Nanobody edits against a Streptomyces acyl carrier protein

The target was an acyl carrier protein from Streptomyces acidiscabies. The site was a mostly helical surface, where a patch of leucines lay among glutamates and other polar residues.

Target sequence: GPLPGGGRRTGLLRDLAKEAPAREAAVGALPSEELSEEELRALLHEQTVSVIVSEMKLERAQLDPDRSLLKSGLDSVMAIVIRRRLERLLERKLPANLVWHQQTVTAIVNYLVTSARS

Starting nanobody (VHH) sequence: QVQLQESGGGLEQAGDSLRLSCAASGLTISDYIMGWFRQAPGKEREFVAYISQSGSITYYTNSVKGRFTISRDNAKNTVYLQMNSLKPEDTAVYYCARLTNILRRLRPEGYDYWGQGTQVTVSS

Backbone model:
């Protein structure tokens, strides 16, 4: 939607004079008009949980999204496979150490939301 | 070998209901968002609905919202599309598919493992 308070039609008479340069947005940005950040986060959370429980052989009820995956038995092979599956989901590269650095579902999802928007 | 098999299509009258099924083999669908698309004669394949892994998030194209319900039974490895209040405009081959790219979730390019489809024909 339009910027709050930044709209051009807020009770001020304005003629043409003030125009921004015509620049196109960078290709590859997330199509934000289709999904809110909250909707994207919810979808990415479900996807990330599903990948993790599948690869780590966990029940969904066993997975605390704020607990370190190391405490749930993450090993190096699992971390690589999880990262690669997430890369496929977003059609872009992710840091090799993503799962180790972020450690929790919540942190991974935060990273993925930010990556998808850039 | 991964296969998605749609079934349940048929000839219906406007106002009728029909339930489509999509049974998967070689693929554990509980890991994936699954979607339904349809293709009318002479038209491009268009998005109908998707459903998240747990079933908690669903999304529908505007023309079917309120009439169609997507659901899943992960224990049976199957996705469903309940189609109520059918209209002649719903006439199409219906396909299910697995989401591969969340940024393209409303477009066919974001999906793979397309089934052969099931024909739904709605007469007035």
């Amino acid at each position: 939607g339009p910027l709050p308070g930044g709209g051009r039609r807020t009770g001020l008479l304005r003629d043409l004079a003030k125009e921004a340069p015509a620049r196109e947005a960078a290709v590859g940005a997330l199509p934000s008009e289709e999904l809110s950040e909250e909707e994207l986060r919810a979808l990415l959370h479900e996807q990330t949980v599903s990948v993790i429980v599948s690869e780590m052989k966990l029940e969904r009820a066993q997975l605390d999204p704020d607990r370190s995956l190391l405490k749930s038995g993450l090993d190096s092979v699992m971390a690589i496979v999880i990262r690669r599956r997430l890369e496929r989901l977003l059609e872009r590269k992710l840091p090799a150490n993503l799962v180790w650095h972020q450690q929790t579902v919540t942190a991974i999802v935060n990273y993925l939301v930010t990556s998808a928007r850039s | 070998q991964v296969q998605l098999q749609e079934s349940g299509g048929g000839l219906e009258q406007a106002g009728d209901s029909l339930r489509l099924s999509c049974a998967a083999s070689g693929l554990t669908i509980s890991d994936y968002i699954m979607g339904w698309f349809r293709q009318a004669p002479g038209k491009e394949r268009e998005f109908v609905a998707y459903i998240s892994q747990s079933g908690s998030i669903t999304y529908y194209t505007n023309s079917v919202k309120g009439r169609f319900t997507i659901s899943r039974d992960n224990a049976k490895n199957t996705v469903y599309l309940q189609m109520n209040s059918l209209k002649p405009e719903d006439t199409a081959v219906y396909y299910c598919a697995r989401l591969t790219n969340i940024l393209r979730r409303l477009r066919p390019e974001g999906y793979d493992y397309w089934g052969q489809g099931t024909q739904v024909t709605v007469s007035s």

All structures and binding effects described here were computed, and none was measured in an experiment. Residues are numbered sequentially along each chain, without an antibody numbering scheme.

At the start, the binder's CDR2 gathered hydrogen bonds around target E46, while CDR3 rested on the leucines and reached target E91. Each candidate was made from the incumbent, the best design up to that point. The pose moved in every candidate, so the explanations are inferences.

Y50N/S56D changed two CDR2 residues: Y50, which lay against target L43, and S56, which hydrogen-bonded to target E46. Compared with the incumbent, this candidate showed a large loss of predicted affinity and was dropped. Neither new residue held a stable contact. Asparagine probably left the leucine less covered, and aspartate may have been repelled by the glutamate, but the two effects could not be separated.

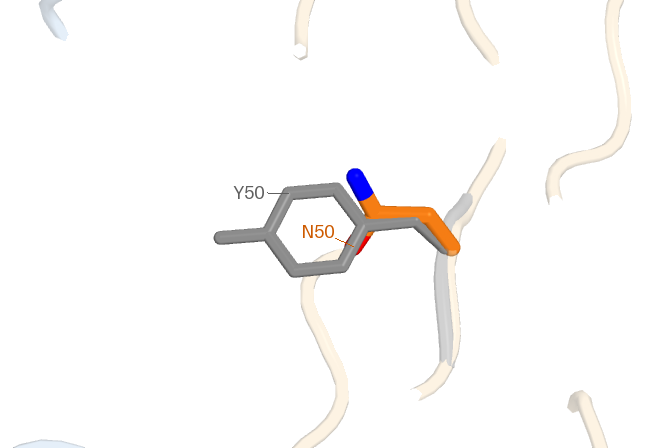
Y50N, with the old side chain (gray) overlaid on the new pose (new side chain orange) and no target residue, elsewhere blue, near enough to draw. The close-ups each come from a single predicted structure, whose polar contacts are dashed; the text follows the consensus of the predictions, so the two can differ.

S30R replaced a CDR1 serine that only grazed target S50 and R60. The edit seemed not to matter for predicted binding and was not kept. The arginine merely brushed target R60, which suggested a position too peripheral to contribute much.

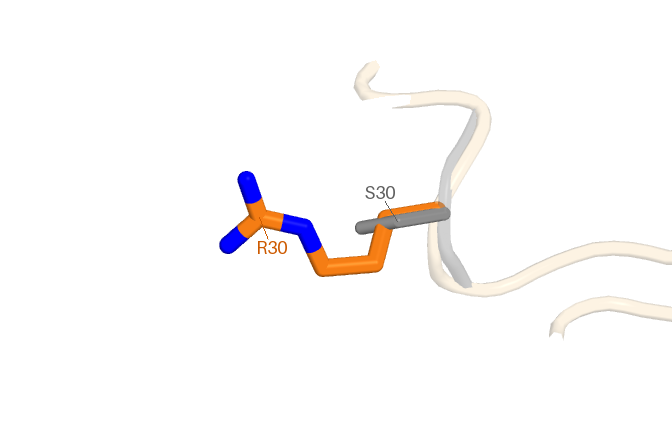
S30R, with the old binder overlaid on the new pose and no target residue within drawing range.

R105Y altered a CDR3 arginine that rested on target L35. It produced much looser modelled binding than the incumbent and was discarded. The tyrosine still lay on that leucine, and binder L103 gained contact with target A116, so the contacts did not explain the loss. A rigid ring may have fitted poorly here.

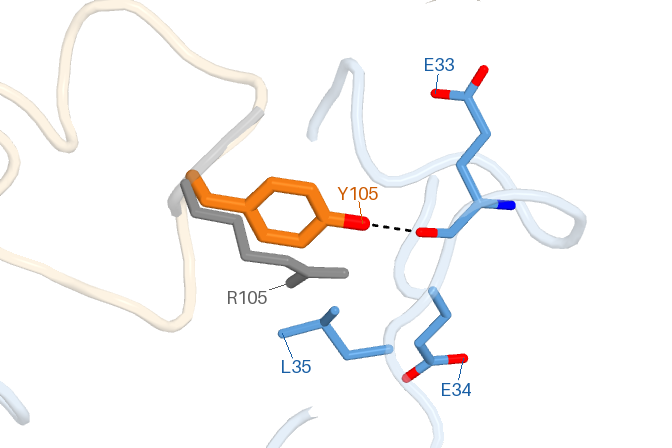
R105Y beside target E33, E34 and L35.

Q53H/I102M involved two loops. In CDR2, Q53 hydrogen-bonded to target E46 and Q47. In CDR3, I102 nestled among target L43, L44 and L89, with a backbone-to-backbone hydrogen bond to the last. According to the prediction, the variant bound far worse, and the incumbent stayed. M102 kept those contacts. H53 bonded to target E46 and touched target R60, but no longer bonded to target Q47, and binder S54 lost its backbone bond to target E46. Either the disturbed polar network or the flexibility of methionine could have been responsible.

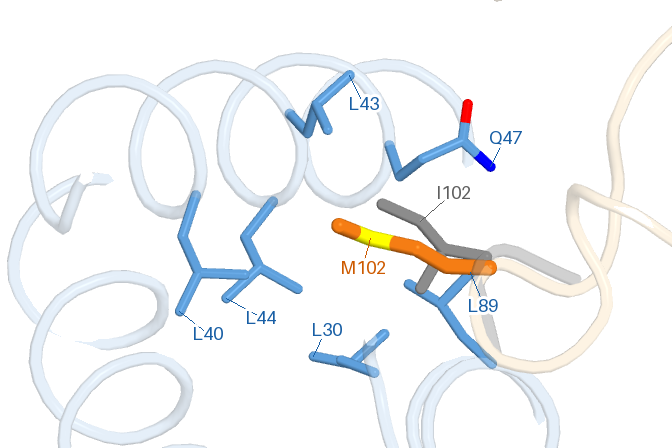
I102M among target L30, L40, L43, L44, Q47 and L89.

S56L/R105V replaced the CDR2 serine bonded to target E46 and the CDR3 arginine lying on target L35. With these edits, the binder was expected to bind more tightly, and it became the incumbent. V105 touched both target L35 and L43, while L56 only skimmed target E46. Binder Y59 settled onto target L35 and E39, and binder I102 reached target Q47, although binder Q53 and S54 lost their backbone bonds to target E46. A compact aliphatic side chain plausibly suited the leucines better than arginine or tyrosine, but neither edit was tested alone.

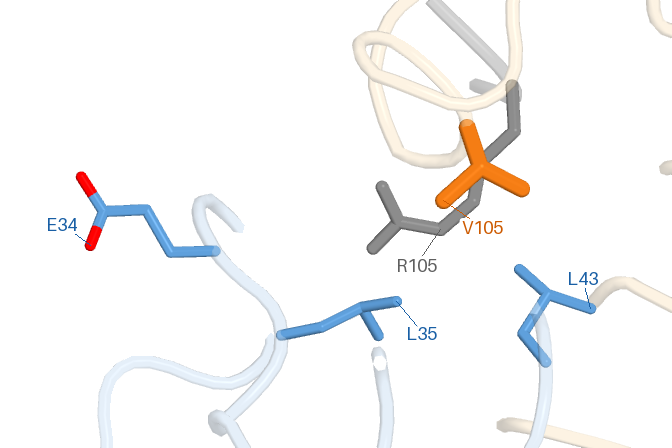
R105V beside target E34, L35 and L43.

Y59I changed the CDR2 tyrosine that now lay across target L35 and E39. Here the edit lowered predicted binding, so tyrosine was retained. Isoleucine touched only the glutamate, and was probably too short to span both residues as the ring had.

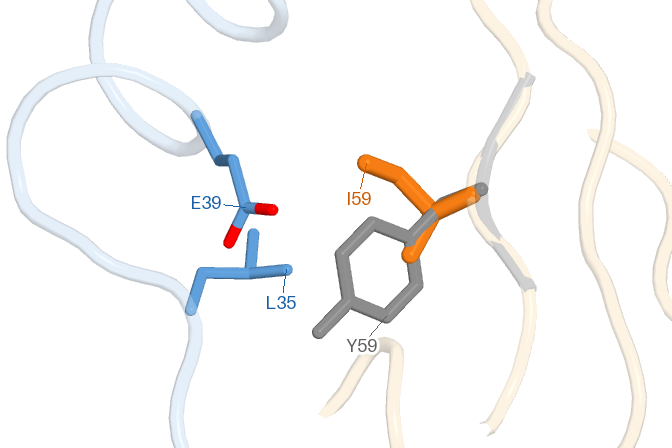
Y59I with target L35 and E39.

S54Y replaced a CDR2 serine that hydrogen-bonded to target E46. The candidate showed essentially no change in computed affinity relative to the incumbent and was not adopted. The tyrosine gave up that bond and leaned on target S50 and R60. New hydrogen bonds joined binder Q53 to target S50 and binder T100 to target E91, so gains and losses may have cancelled.

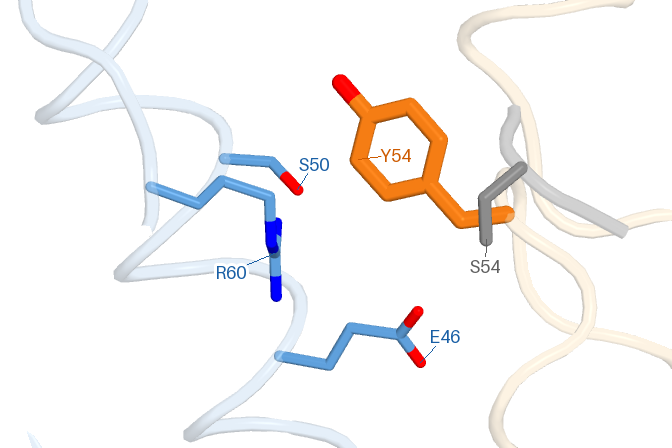
S54Y near target E46, S50 and R60.

T100R changed a CDR3 threonine in glancing contact with target R88 and L89. In the model it seemed to help binding, and it was carried forward. The arginine lay against target E91 and formed a salt bridge with it, while binder V105 slipped off target L43. A long, positive side chain apparently turned an underused position into a partner for the acidic residue.

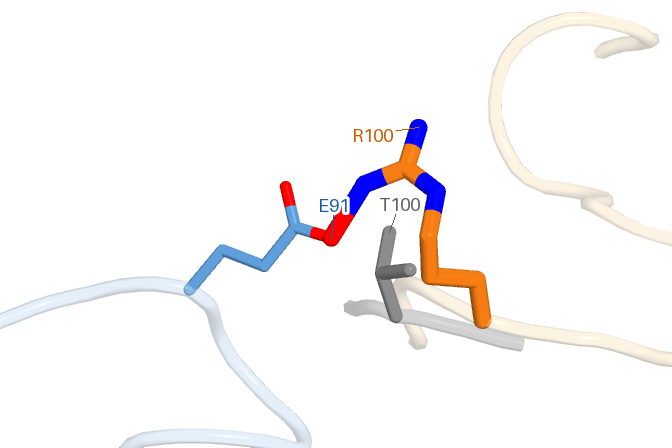
T100R with target E91.

I57K altered a CDR2 isoleucine that sat against target A42, L43 and E46. Compared with the incumbent, it produced roughly equivalent predicted binding, and isoleucine stayed. The lysine exchanged that packing for a salt bridge to target E39, probably an even trade.

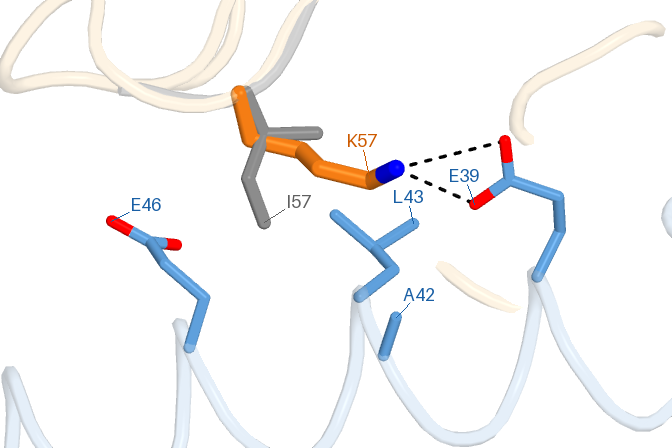
I57K near target E39, A42, L43 and E46.

S52Y replaced a CDR2 serine that by then only brushed target E46 and Q47. The variant was predicted to bind about as well as the incumbent and was set aside. The ring pressed on target L43 and E46, but binder Y50 and I57 both left that leucine, and binder S54 lost its bond to the glutamate. The added bulk seemed mainly to redistribute contacts among neighbours.

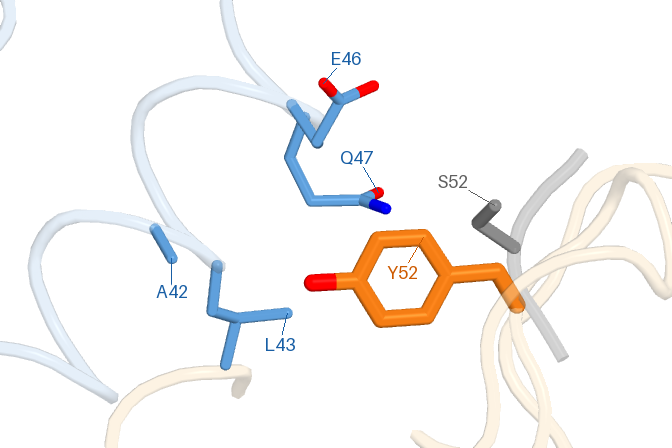
S52Y near target A42, L43, E46 and Q47.

Q53W changed the CDR2 glutamine, which at this stage hydrogen-bonded to target Q47. With tryptophan there, the binder was expected to hold the target more tightly, and it became the incumbent. W53 lay across target E46, Q47 and S50, hydrogen-bonded to the glutamate's side chain and backbone, and bonded through its own backbone to target Q47. Binder D31 also gained a backbone bond to target Q47, binder Y50 reached target L35, and binder S52 closed against target E46. The indole probably helped by combining a broad surface with a hydrogen-bond donor. The smaller histidine had been tried only alongside I102M, which prevented a direct comparison.

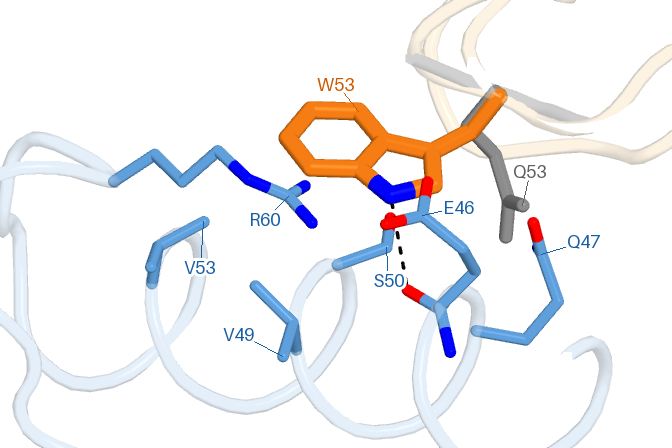
Q53W with target E46, Q47, V49, S50, V53 and R60.

N101P replaced a CDR3 asparagine resting against target E91. The edit reduced modelled binding and was rejected. Proline kept that contact, and some packing appeared elsewhere, but the hydrogen bonds from binder D31 to target Q47 and from binder S52 to target E46 disappeared, and binder Y50 left target L35. Proline's restricted backbone may have reshaped the loop and tilted the binder.

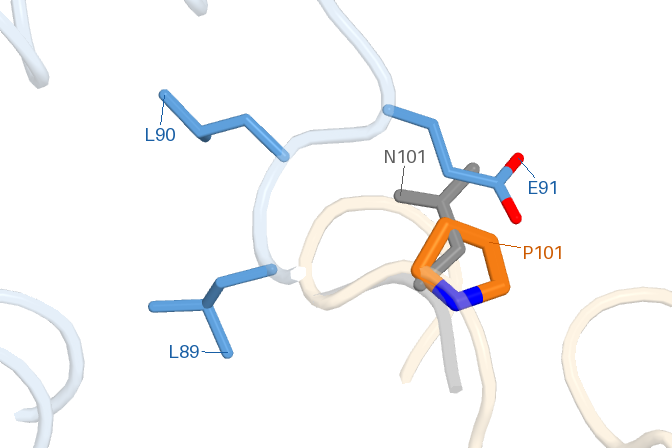
N101P beside target L89, L90 and E91.

S52N/S54R changed two CDR2 serines that both hydrogen-bonded to target E46. Against the incumbent, the binder carrying them lost predicted affinity and was not kept. N52 made only faint contacts, R54 lay against the likewise positive target R60, and binder W53 lost its bond to the backbone of target E46. Charge repulsion and the missing hydrogen bonds were both plausible causes.

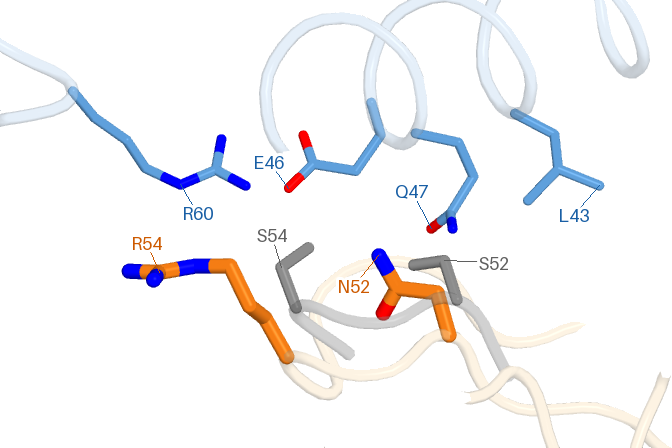
S52N/S54R with target L43, E46, Q47 and R60.

I33S/E109V replaced a CDR1 isoleucine lying on target L43 and Q47, and a CDR3 glutamate with no lasting target contact. The pair seemed to hurt predicted binding severely, and the incumbent stood. Neither new residue engaged the target, and several contacts in CDR1 and CDR2 lapsed, although binder R107 gained a salt bridge to target E34. Losing the isoleucine's hydrophobic cover was a likely cause, but an indirect effect of E109V could not be excluded.

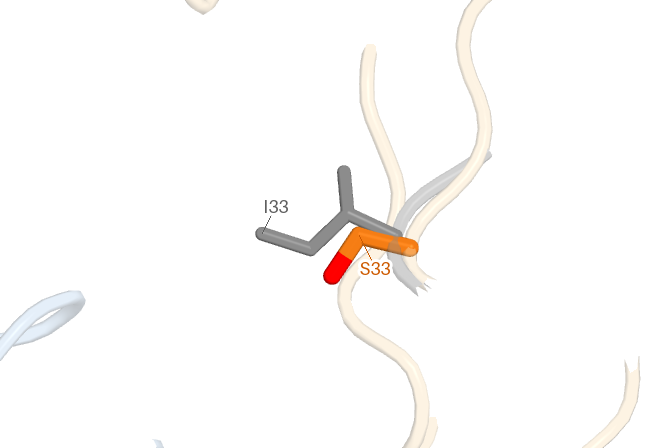
I33S, with the old binder overlaid on the new pose and no target residue close enough to show.

S54V removed the CDR2 hydroxyl that bonded to target E46. By the prediction, this variant bound worse than the incumbent, so serine remained. Valine touched target R60 instead, and binder S52 and D31 lost hydrogen bonds to target E46 and Q47 respectively. Tyrosine had been tolerated here before W53 was present, so valine may have offered too little in exchange for the bond, or the bond may have come to matter more.

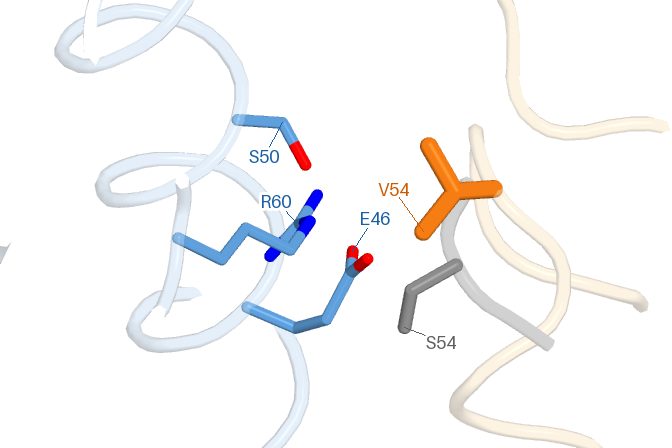
S54V near target E46, S50 and R60.

R107S shortened a CDR3 arginine that had no consistent contact with the target. The edit kept computed binding about steady and was not taken up. The serine found no partner either, as might be expected outside the interface.

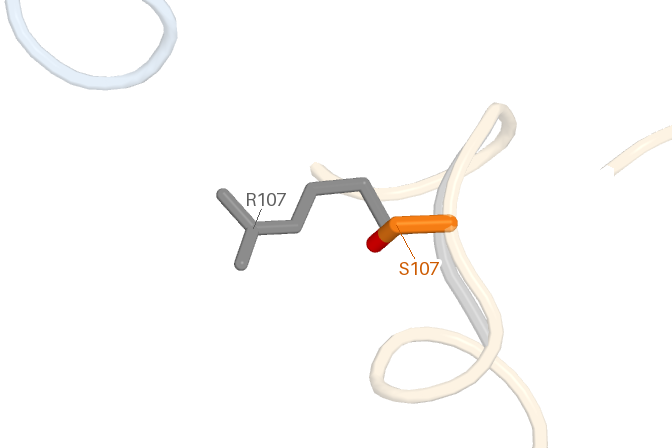
R107S, with the old binder overlaid on the new pose and no target residue near enough to appear.

The best design overall carried Q53W/S56L/T100R/R105V. It was predicted to bind far better than the starting nanobody, and its interface was modelled with confidence.

Final sequence: QVQLQESGGGLEQAGDSLRLSCAASGLTISDYIMGWFRQAPGKEREFVAYISWSGLITYYTNSVKGRFTISRDNAKNTVYLQMNSLKPEDTAVYYCARLRNILRVLRPEGYDYWGQGTQVTVSS

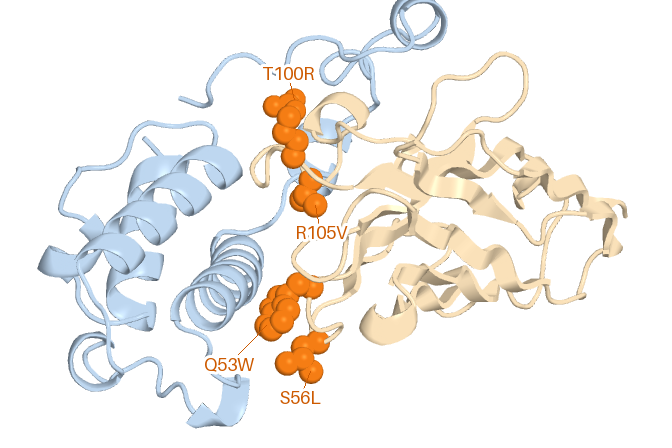
The final complex, with the target pale blue, the binder pale orange and the side chains that differ from the start as orange spheres.

The predictions favored a binder that covered the target's leucines with hydrophobic side chains and supplied partners for the polar residues around them. Binder I102 sat among target L43, L44, L89 and L90, supported on the leucine surface by aliphatic I33, I57, L103, V105 and L106 and by the rings of Y50 and Y59. Around target E46 and Q47, the preferred arrangement was tryptophan at binder position 53, flanked by small hydrogen-bonding serines at 52 and 54, with leucine at 56. Target E91 was best met by arginine at binder position 100.

Binder positions 30 and 107 were indifferent to the edits tried, and position 57 could trade packing for a salt bridge. The predictions disfavored tyrosine at binder position 105, isoleucine at 59, proline at 101 and valine at 54. Less certainly, because the edits came in pairs, they argued against small polar residues at binder positions 33 and 50, methionine at 102, and like charges placed beside target E46 or R60.